Design review of an antibody Fv against an Apibacter monooxygenase

The target was an Apibacter monooxygenase, or possibly one domain of it: MILIQLSFDFPPSMMGEELVKVGKDLADSINNEAGFISKIWTENPETGKAGGIYLFENKETAENYMDMHAKRIQGLGIEKFDVQYFSVNETLSKINRGI

The starting design was an antibody Fv: VH: QVQLVQSGAEVKKPGSSVKVSCKASGGSFAFLAIGWVRQAPGQGLEWVGSVVIMFEKINYARKFQGRVTITADKSSNIAYMELTSLRFEDTAVYYCARIKFDLKPTYKQPLLATLDVWGQGTTVTVSS VL: QSALTQPPSASGSPGQSVTISCTGTYNNVEYEFIVSWYQQHAGKVPKLMIFEVSKRPSGVPDRFSGSKSGNTASLTVSGLQAEDEADYYCSSFLDVNLRFVFGGGTKLTVL

The predicted pose of the binder on its target:
């Protein structure tokens, strides 16, 4: 199980309800991606950061999706972003209902 | 439903500049992307440049690089295209159009777009 | 930089089908050839007729259809009507650069 942390600058005025308006179709689309388990959409209006926490079954599906998604968000104008990959400690994470 | 209304016709001399406005209504302006397209008399459509307003991402056609500036004013919901050092060949109708993104990716084309809502056009005539 | 090539003219009689081609020089394994089609009547603004090769916006009649084979896209107008007389432009989008490329246009005449 692989976790992706994605983070980028995003206007605070476009967070919350405004992001829901434009992000819903994107959120729906990921449900059908190979290896996809879950996504938590993240935003912080105080720092001006947005992004997501993604869970995928394996590294191959996580990398395939994020390589495509990185190109997509670059095309929209998010040219600087941070992507980090982690293995999930499943035993510990299940104790706290993280998975 | 988004509507785009452009500024009126302009007559300009060679070497001067023109700034065309495109006012948007019926949507959230900051989430819009605008493409600028021109058409010289009897000629085809020609892409000039684009802006994604929220991220201020701008790109210009190579032909216009250095002479065109695209801006957007979020407080007034107006996008602008300014073309400098005008030549007789710049005589055209200038359109703004909404860029409609399709976020249903193919992995080869992770972002698709069309120009689905057009302004009425602004005629710019360059004459001495 | 990429060119889209269209025939300068096409014609047909009422009730017939006419096909307009659009050929691109841009074709490789990293990118798929995908076009939109725009209709423009004389003195009017362009109207989107087909997007993503073959999809129709709401309000566009199904006698307008699109297809592709390799690096050539086609717009087919079936059941040709007098009001179909217009200029038709193909266009492509390059997502990494927010760029649109237009073909030179095809003048469709209804005989």
């Amino acid at each position: 199980m692989i976790l992706i942390q994605l983070s980028f600058d995003f206007p605070p005025s476009m967070m919350g309800e405004e992001l829901v308006k434009v992000g819903k179709d994107l959120a729906d689309s990921i449900n059908n991606e190979a290896g996809f388990i879950s996504k938590i959409w993240t935003e912080n209006p105080e720092t001006g950061k947005a992004g997501g926490i993604y869970l995928f079954e394996n590294k191959e599906t996580a990398e395939n999706y994020m390589d495509m998604h990185a190109k997509r968000i670059q095309g929209l104008g998010i040219e600087k972003f941070d992507v980090q990959y982690f293995s999930v400690n499943e035993t510990l994470s299940k104790i706290n209902r993280g998975i | 439903q988004v509507q785009l209304v452009q500024s009126g016709a302009e007559v300009k001399k060679p070497g001067s500049s023109v700034k065309v406005s495109c006012k948007a209504s019926g949507g959230s302006f900051a989430f819009l992307a605008i493409g600028w397209v021109r058409q010289a008399p009897g000629q085809g459509l020609e892409w000039v440049g684009s802006v994604v307003i929220m991220f201020e991402k701008i790109n210009y056609a190579r032909k216009f690089q250095g002479r065109v500036t695209i801006t957007a004013d979020k407080s007034s919901n107006i996008a602008y295209m300014e073309l400098t050092s005008l030549r007789f060949e710049d005589t055209a109708v200038y359109y703004c159009a909404r860029i409609k993104f399709d976020l249903k990716p193919t992995y080869k084309q992770p972002l698709l777009a069309t120009l689905d809502v057009w302004g009425q056009g602004t005629t710019v005539t360059v004459s001495s | 930089q990429s060119a889209l090539t269209q025939p300068p003219s096409a014609s047909g009689s009422p009730g017939q089908s006419v096909t307009i081609s659009c050929t691109g020089t841009y074709n490789n394994v990293e990118y798929e050839f995908i076009v939109s089609w725009y209709q423009q009547h004389a003195g009017k603004v362009p109207k989107l007729m087909i997007f993503e090769v073959s999809k129709r916006p709401s309000g566009v009649p199904d006698r307008f259809s699109g297809s592709k084979s390799g690096n050539t896209a086609s717009l087919t107008v079936s059941g040709l009507q007098a009001e179909d007389e217009a200029d038709y432009y193909c266009s492509s989008f390059l997502d990494v650069n927010l760029r649109f490329v237009f073909g030179g246009g095809t003048k469709l005449t209804v005989l």

Binder residues carry H: for the heavy chain or L: for the light, numbered sequentially along each chain. Target residues have no prefix. Every structure and outcome here was computed, and none was measured.

The starting design sat on its heavy-chain loops. CDR-H1 lay against Met14, Glu18 and Val22. CDR-H2 covered Phe10, Pro11 and the stretch from Gln74 to Glu79, while CDR-H3 ran along the helix from Met68 to Leu76 and reached Glu33. Each variant was compared with its parent, the best design up to that point.

1. H:p.Phe55Tyr added a hydroxyl to a CDR-H2 ring that packed against Phe10, Leu76, Gly77 and Ile78. The predicted verdict was an equivalent binder, and the parent stayed. Tyrosine kept Gly77 and Ile78 but left Phe10 and Leu76, so the site seemed to tolerate some variation in how the ring sat.

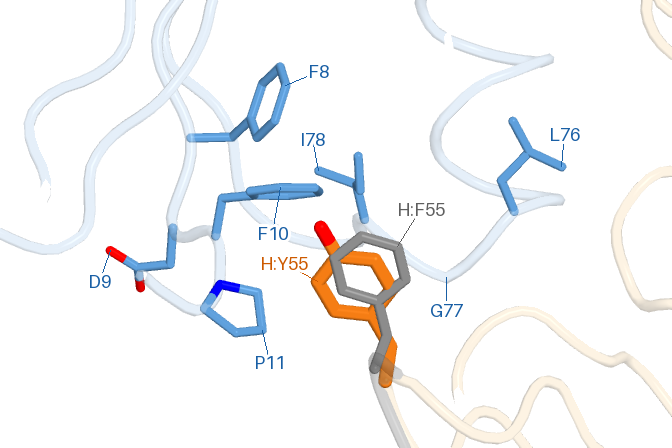
H:p.Phe55Tyr near Phe10, Leu76, Gly77 and Ile78, with the old side chain gray, the new one orange and target residues blue. The close-ups each come from a single predicted structure, whose polar contacts are dashed; the discussion ignores those that don't recur across predictions.

2. H:p.Lys104Asn replaced a CDR-H3 lysine that had no steady target contact. With it installed, the binder was predicted to be superior, and it became the parent. Asparagine met Ser29, H:Leu103 gained Leu26, and L:Val96 reached Lys71 and Gln74. A shorter, neutral side chain probably settled more easily beside the target's positively charged Arg72.

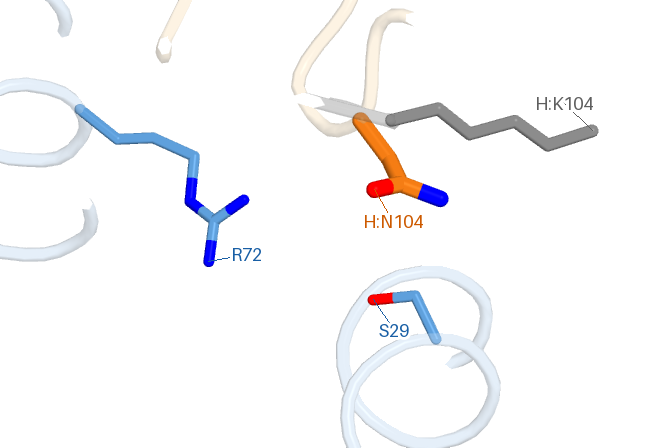
H:p.Lys104Asn with Ser29 and Arg72.

3. H:p.Lys108Pro changed another CDR-H3 lysine without a lasting contact. The modeled complex suggested unchanged binding, and the mutation was dropped. Proline also stayed clear of the target. Contacts shifted both ways elsewhere, and any stiffening of the loop brought no evident benefit.

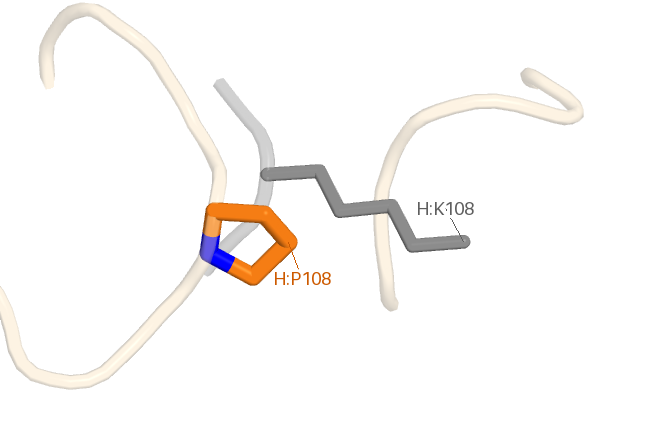
H:p.Lys108Pro, with no target residue close enough to draw.

4. H:p.Lys57Tyr replaced a CDR-H2 lysine that hydrogen-bonded to the Gln74 backbone, lay against Gly77 and formed a salt bridge with Glu79. Predicted binding showed a loss relative to the parent, which was retained. Tyrosine packed against Gly75, Gly77 and Glu79 but made neither polar bond, and L:Val96 left Lys71 and Gln74. Ring packing apparently could not replace a charged amine beside the acidic Glu79.

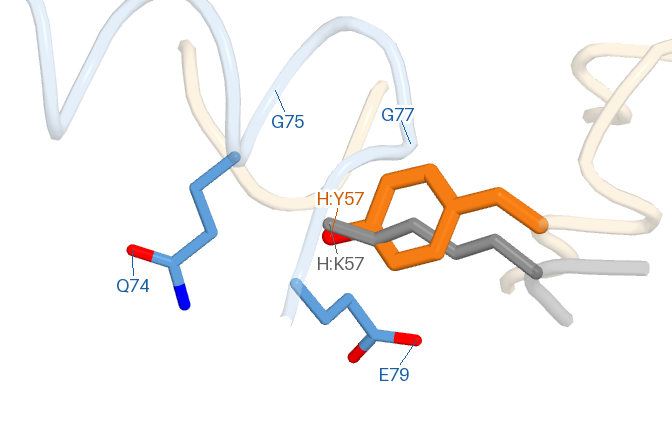
H:p.Lys57Tyr with Gln74, Gly75, Gly77 and Glu79.

5. H:p.Phe29Leu shrank a CDR-H1 residue that made no steady contact with the target. It was classified as affinity-enhancing in the prediction and carried forward. Leucine made no contact either, but nearby H:Phe31 gained Phe10 and Leu76, and H:Lys57 gained Gly75. The effect was probably indirect, with the smaller side chain letting the loop seat H:Phe31 more fully.

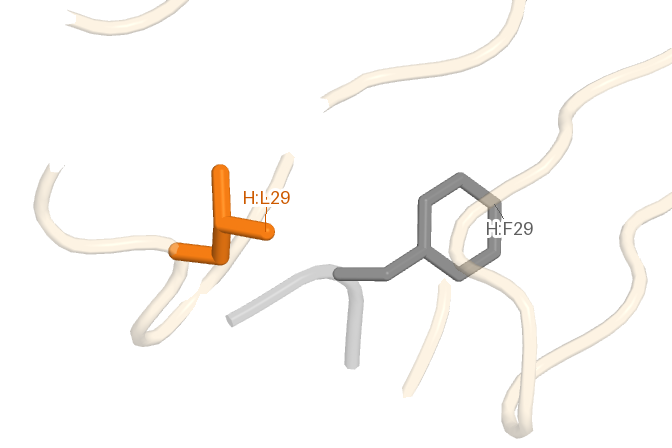
H:p.Phe29Leu, with the old binder laid onto the new pose and no target residue close enough to draw.

6. H:p.Met54Gln put a polar amide in place of a CDR-H2 methionine resting on Pro11 and Met14. The variant was predicted to engage the target about as strongly as the parent, and was not kept. Glutamine held Met14 and gave up Pro11, which suggested that this hydrophobic contact mattered little.

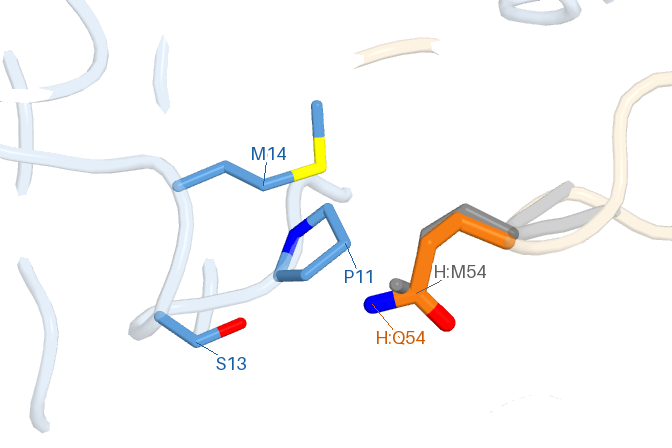
H:p.Met54Gln with Pro11, Ser13 and Met14.

7. H:p.Asn104Leu replaced the CDR-H3 asparagine, which in this parent only grazed Asp25 and Ser29. The computed verdict was an improved binder, and it became the parent. Leucine packed against Asp25, Leu26 and Ser29, although H:Lys57 left Gly75 and a salt bridge between L:Glu30 and Lys71 disappeared. A branched hydrocarbon of similar size likely suited the helix face around Leu26 better than an amide.

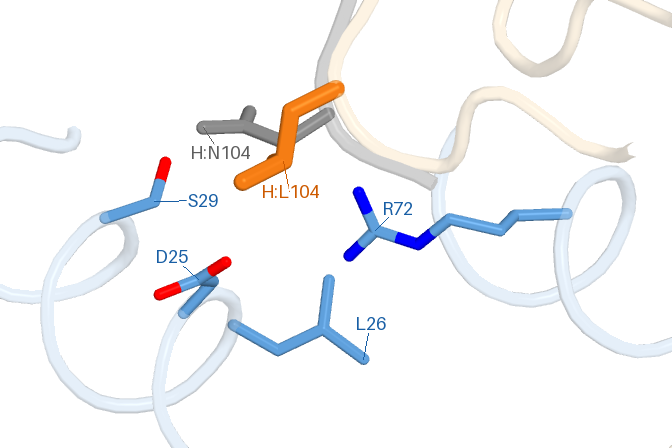
H:p.Asn104Leu with Asp25, Leu26, Ser29 and Arg72.

8. H:p.Leu104Phe enlarged the side chain now lying on Asp25, Leu26 and Ser29. With the ring installed, the binder was predicted to be far inferior, so leucine stayed. Phenylalanine kept those contacts and added Arg72, but H:Leu103 lost Leu26, H:Leu111 lost Arg72 and H:Phe31 lost Met14. The ring was probably too bulky and displaced other parts of the interface.

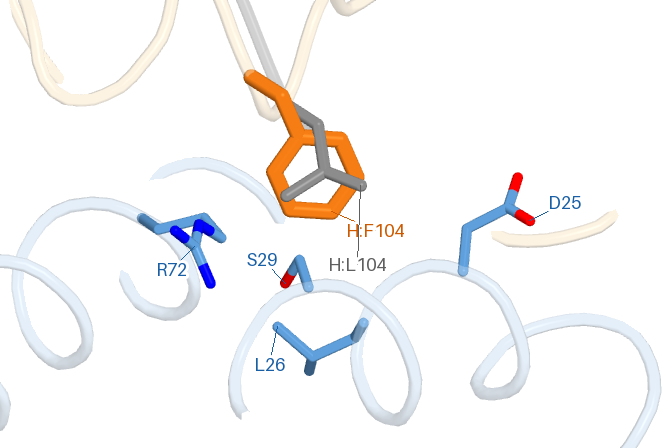
H:p.Leu104Phe with Asp25, Leu26, Ser29 and Arg72.

9. H:p.Leu103Phe altered the adjacent CDR-H3 leucine, which packed among Leu26, Arg72 and Leu76 and hydrogen-bonded to Arg72 through its backbone. The modeled complex suggested looser binding, and the mutation was discarded. Phenylalanine kept its hold on Arg72 but lost both target leucines, while H:Leu111 left Arg72 and L:Val96 left Gln74. The space between the helices seemed to fit a leucine better than a broad, rigid ring.

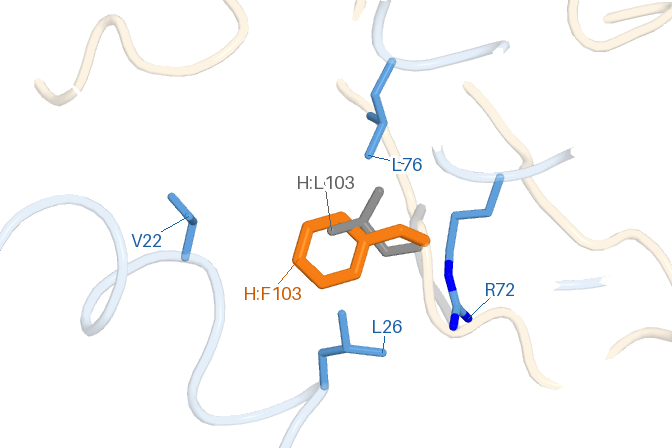
H:p.Leu103Phe with Val22, Leu26, Arg72 and Leu76.

10. L:p.Leu98Ile moved the branch point of a CDR-L3 side chain resting on Gly75. Predicted binding fell below that of the parent, which remained in place. Isoleucine still touched Gly75 and the L:Glu30 bridge to Lys71 returned, but H:Val52 lost Leu76. Branching nearer the backbone may have disturbed the fit, though the contacts gave no clear explanation.

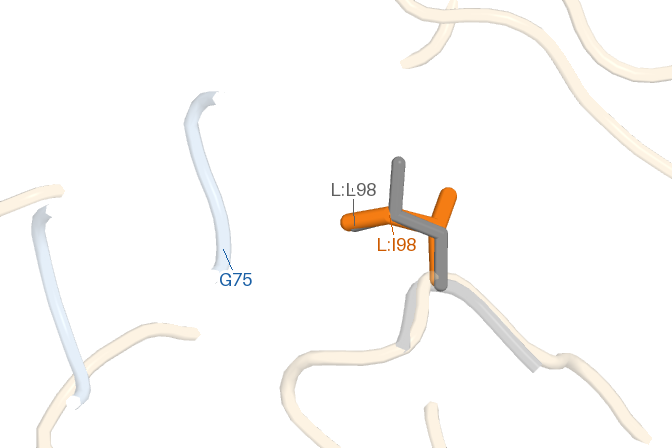
L:p.Leu98Ile with Gly75.

11. L:p.Asn97Gln lengthened a CDR-L3 amide that only brushed Gln74 and Glu79. It was classified as affinity-neutral in the prediction and left out. Glutamine remained just as marginal. The L:Glu30 bridge to Lys71 appeared here too, suggesting that it was no guide to the outcome.

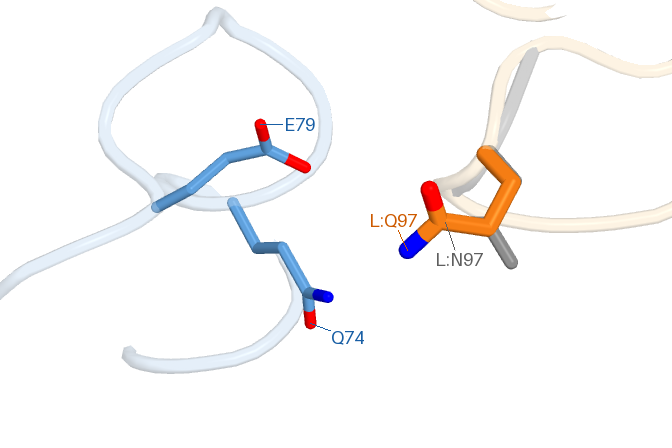
L:p.Asn97Gln with Gln74 and Glu79.

12. H:p.Ala30Ser added a hydroxyl to a CDR-H1 alanine in slight contact with Met14 and Val22. The variant was expected to engage the target about as strongly as the parent, which stayed. Serine formed a hydrogen bond with Glu18, but such a bond may have done little more than replace bonds to water.

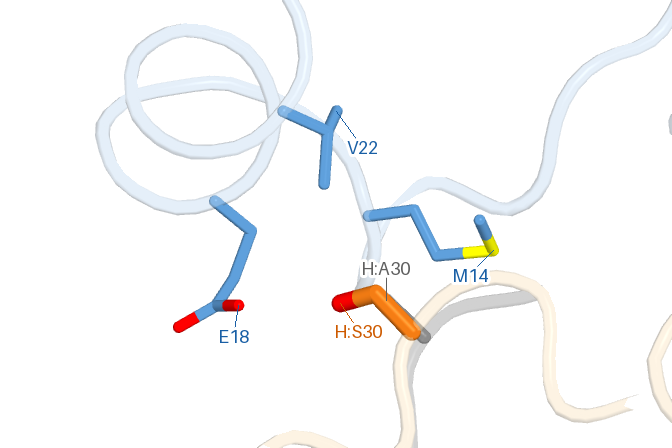
H:p.Ala30Ser with Met14, Glu18 and Val22.

13. L:p.Tyr31Asp put an acid in place of a CDR-L1 tyrosine that skimmed Lys71. The predicted verdict was an equivalent binder, and the mutation was not adopted. Aspartate made no steady contact despite the opposite charge nearby, probably because it was too short to reach.

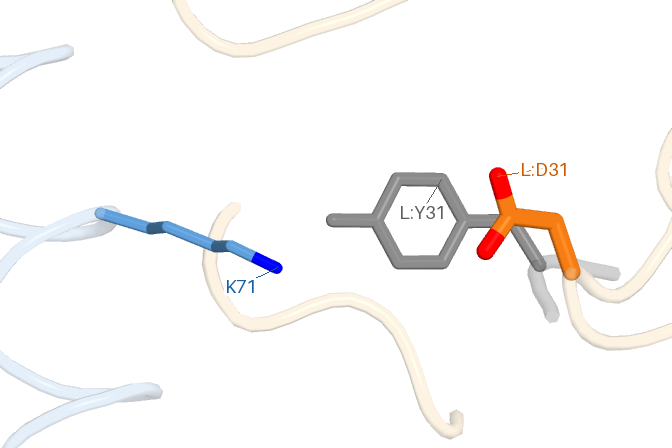
L:p.Tyr31Asp with Lys71.

14. H:p.Lys57Thr shortened the CDR-H2 lysine that bonded to the Gln74 backbone and Glu79. With threonine installed, the binder was predicted to be inferior, and lysine stayed. Threonine hydrogen-bonded to the Gly77 backbone and still touched Glu79, while L:Asn97 gained a hydrogen bond to Gln74 and L:Val96 left Gly75. As with tyrosine, both of the lysine's polar bonds were gone, pointing to a need for its charge and reach.

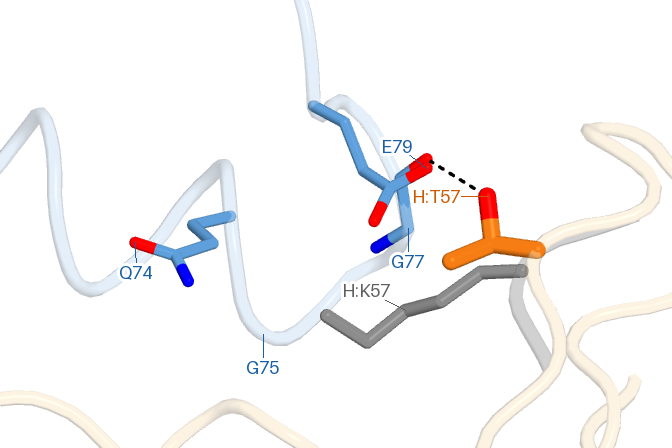
H:p.Lys57Thr with Gln74, Gly75, Gly77 and Glu79.

15. L:p.Val29Asp introduced a charge at a CDR-L1 position without steady target contact. The modeled complex suggested no real change in binding, and the parent was kept. Aspartate likewise stayed off the target, consistent with a position outside the interface.

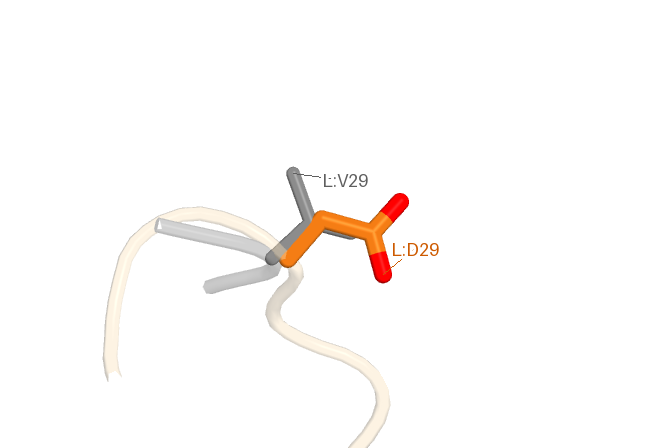
L:p.Val29Asp, with no target residue close enough to draw.

The best design overall was variant 7, carrying H:p.Phe29Leu/p.Lys104Leu relative to the start. It was predicted to bind far better than the starting design, with a confidently modeled interface.

Its sequence was: VH: QVQLVQSGAEVKKPGSSVKVSCKASGGSLAFLAIGWVRQAPGQGLEWVGSVVIMFEKINYARKFQGRVTITADKSSNIAYMELTSLRFEDTAVYYCARIKFDLLPTYKQPLLATLDVWGQGTTVTVSS VL: QSALTQPPSASGSPGQSVTISCTGTYNNVEYEFIVSWYQQHAGKVPKLMIFEVSKRPSGVPDRFSGSKSGNTASLTVSGLQAEDEADYYCSSFLDVNLRFVFGGGTKLTVL

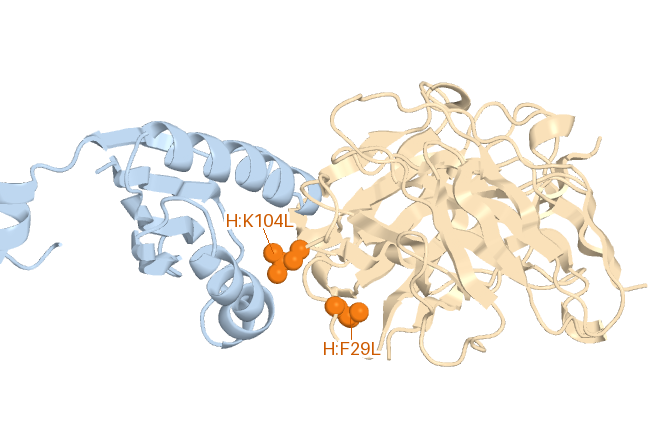
The whole final complex, with the target pale blue, the binder pale orange and side chains that differ from the start as orange spheres.

The predictions favored a hydrophobic core around Leu76, covered by H:Phe31, H:Val52, H:Phe101 and H:Leu103, with the H:Phe55 ring on the neighboring loops. H:Pro110, H:Leu111, L:Val96 and L:Leu98 lined the helix from Met68 to Gly75. Of these, only H:Phe55, H:Leu103 and L:Leu98 were varied, so the case for the others rested on their contacts.

The clearest preferences were for leucine at H:103 and H:104 against the Leu26 helix, and for a long, positive side chain at H:57 facing Gln74 and Glu79. Leucine was also favored at H:29, apparently to position H:Phe31. The predictions argued against phenylalanine at H:103 and especially H:104, neutral replacements for H:Lys57, and isoleucine at L:98. Polar changes around the rim were tolerated but offered no predicted gain.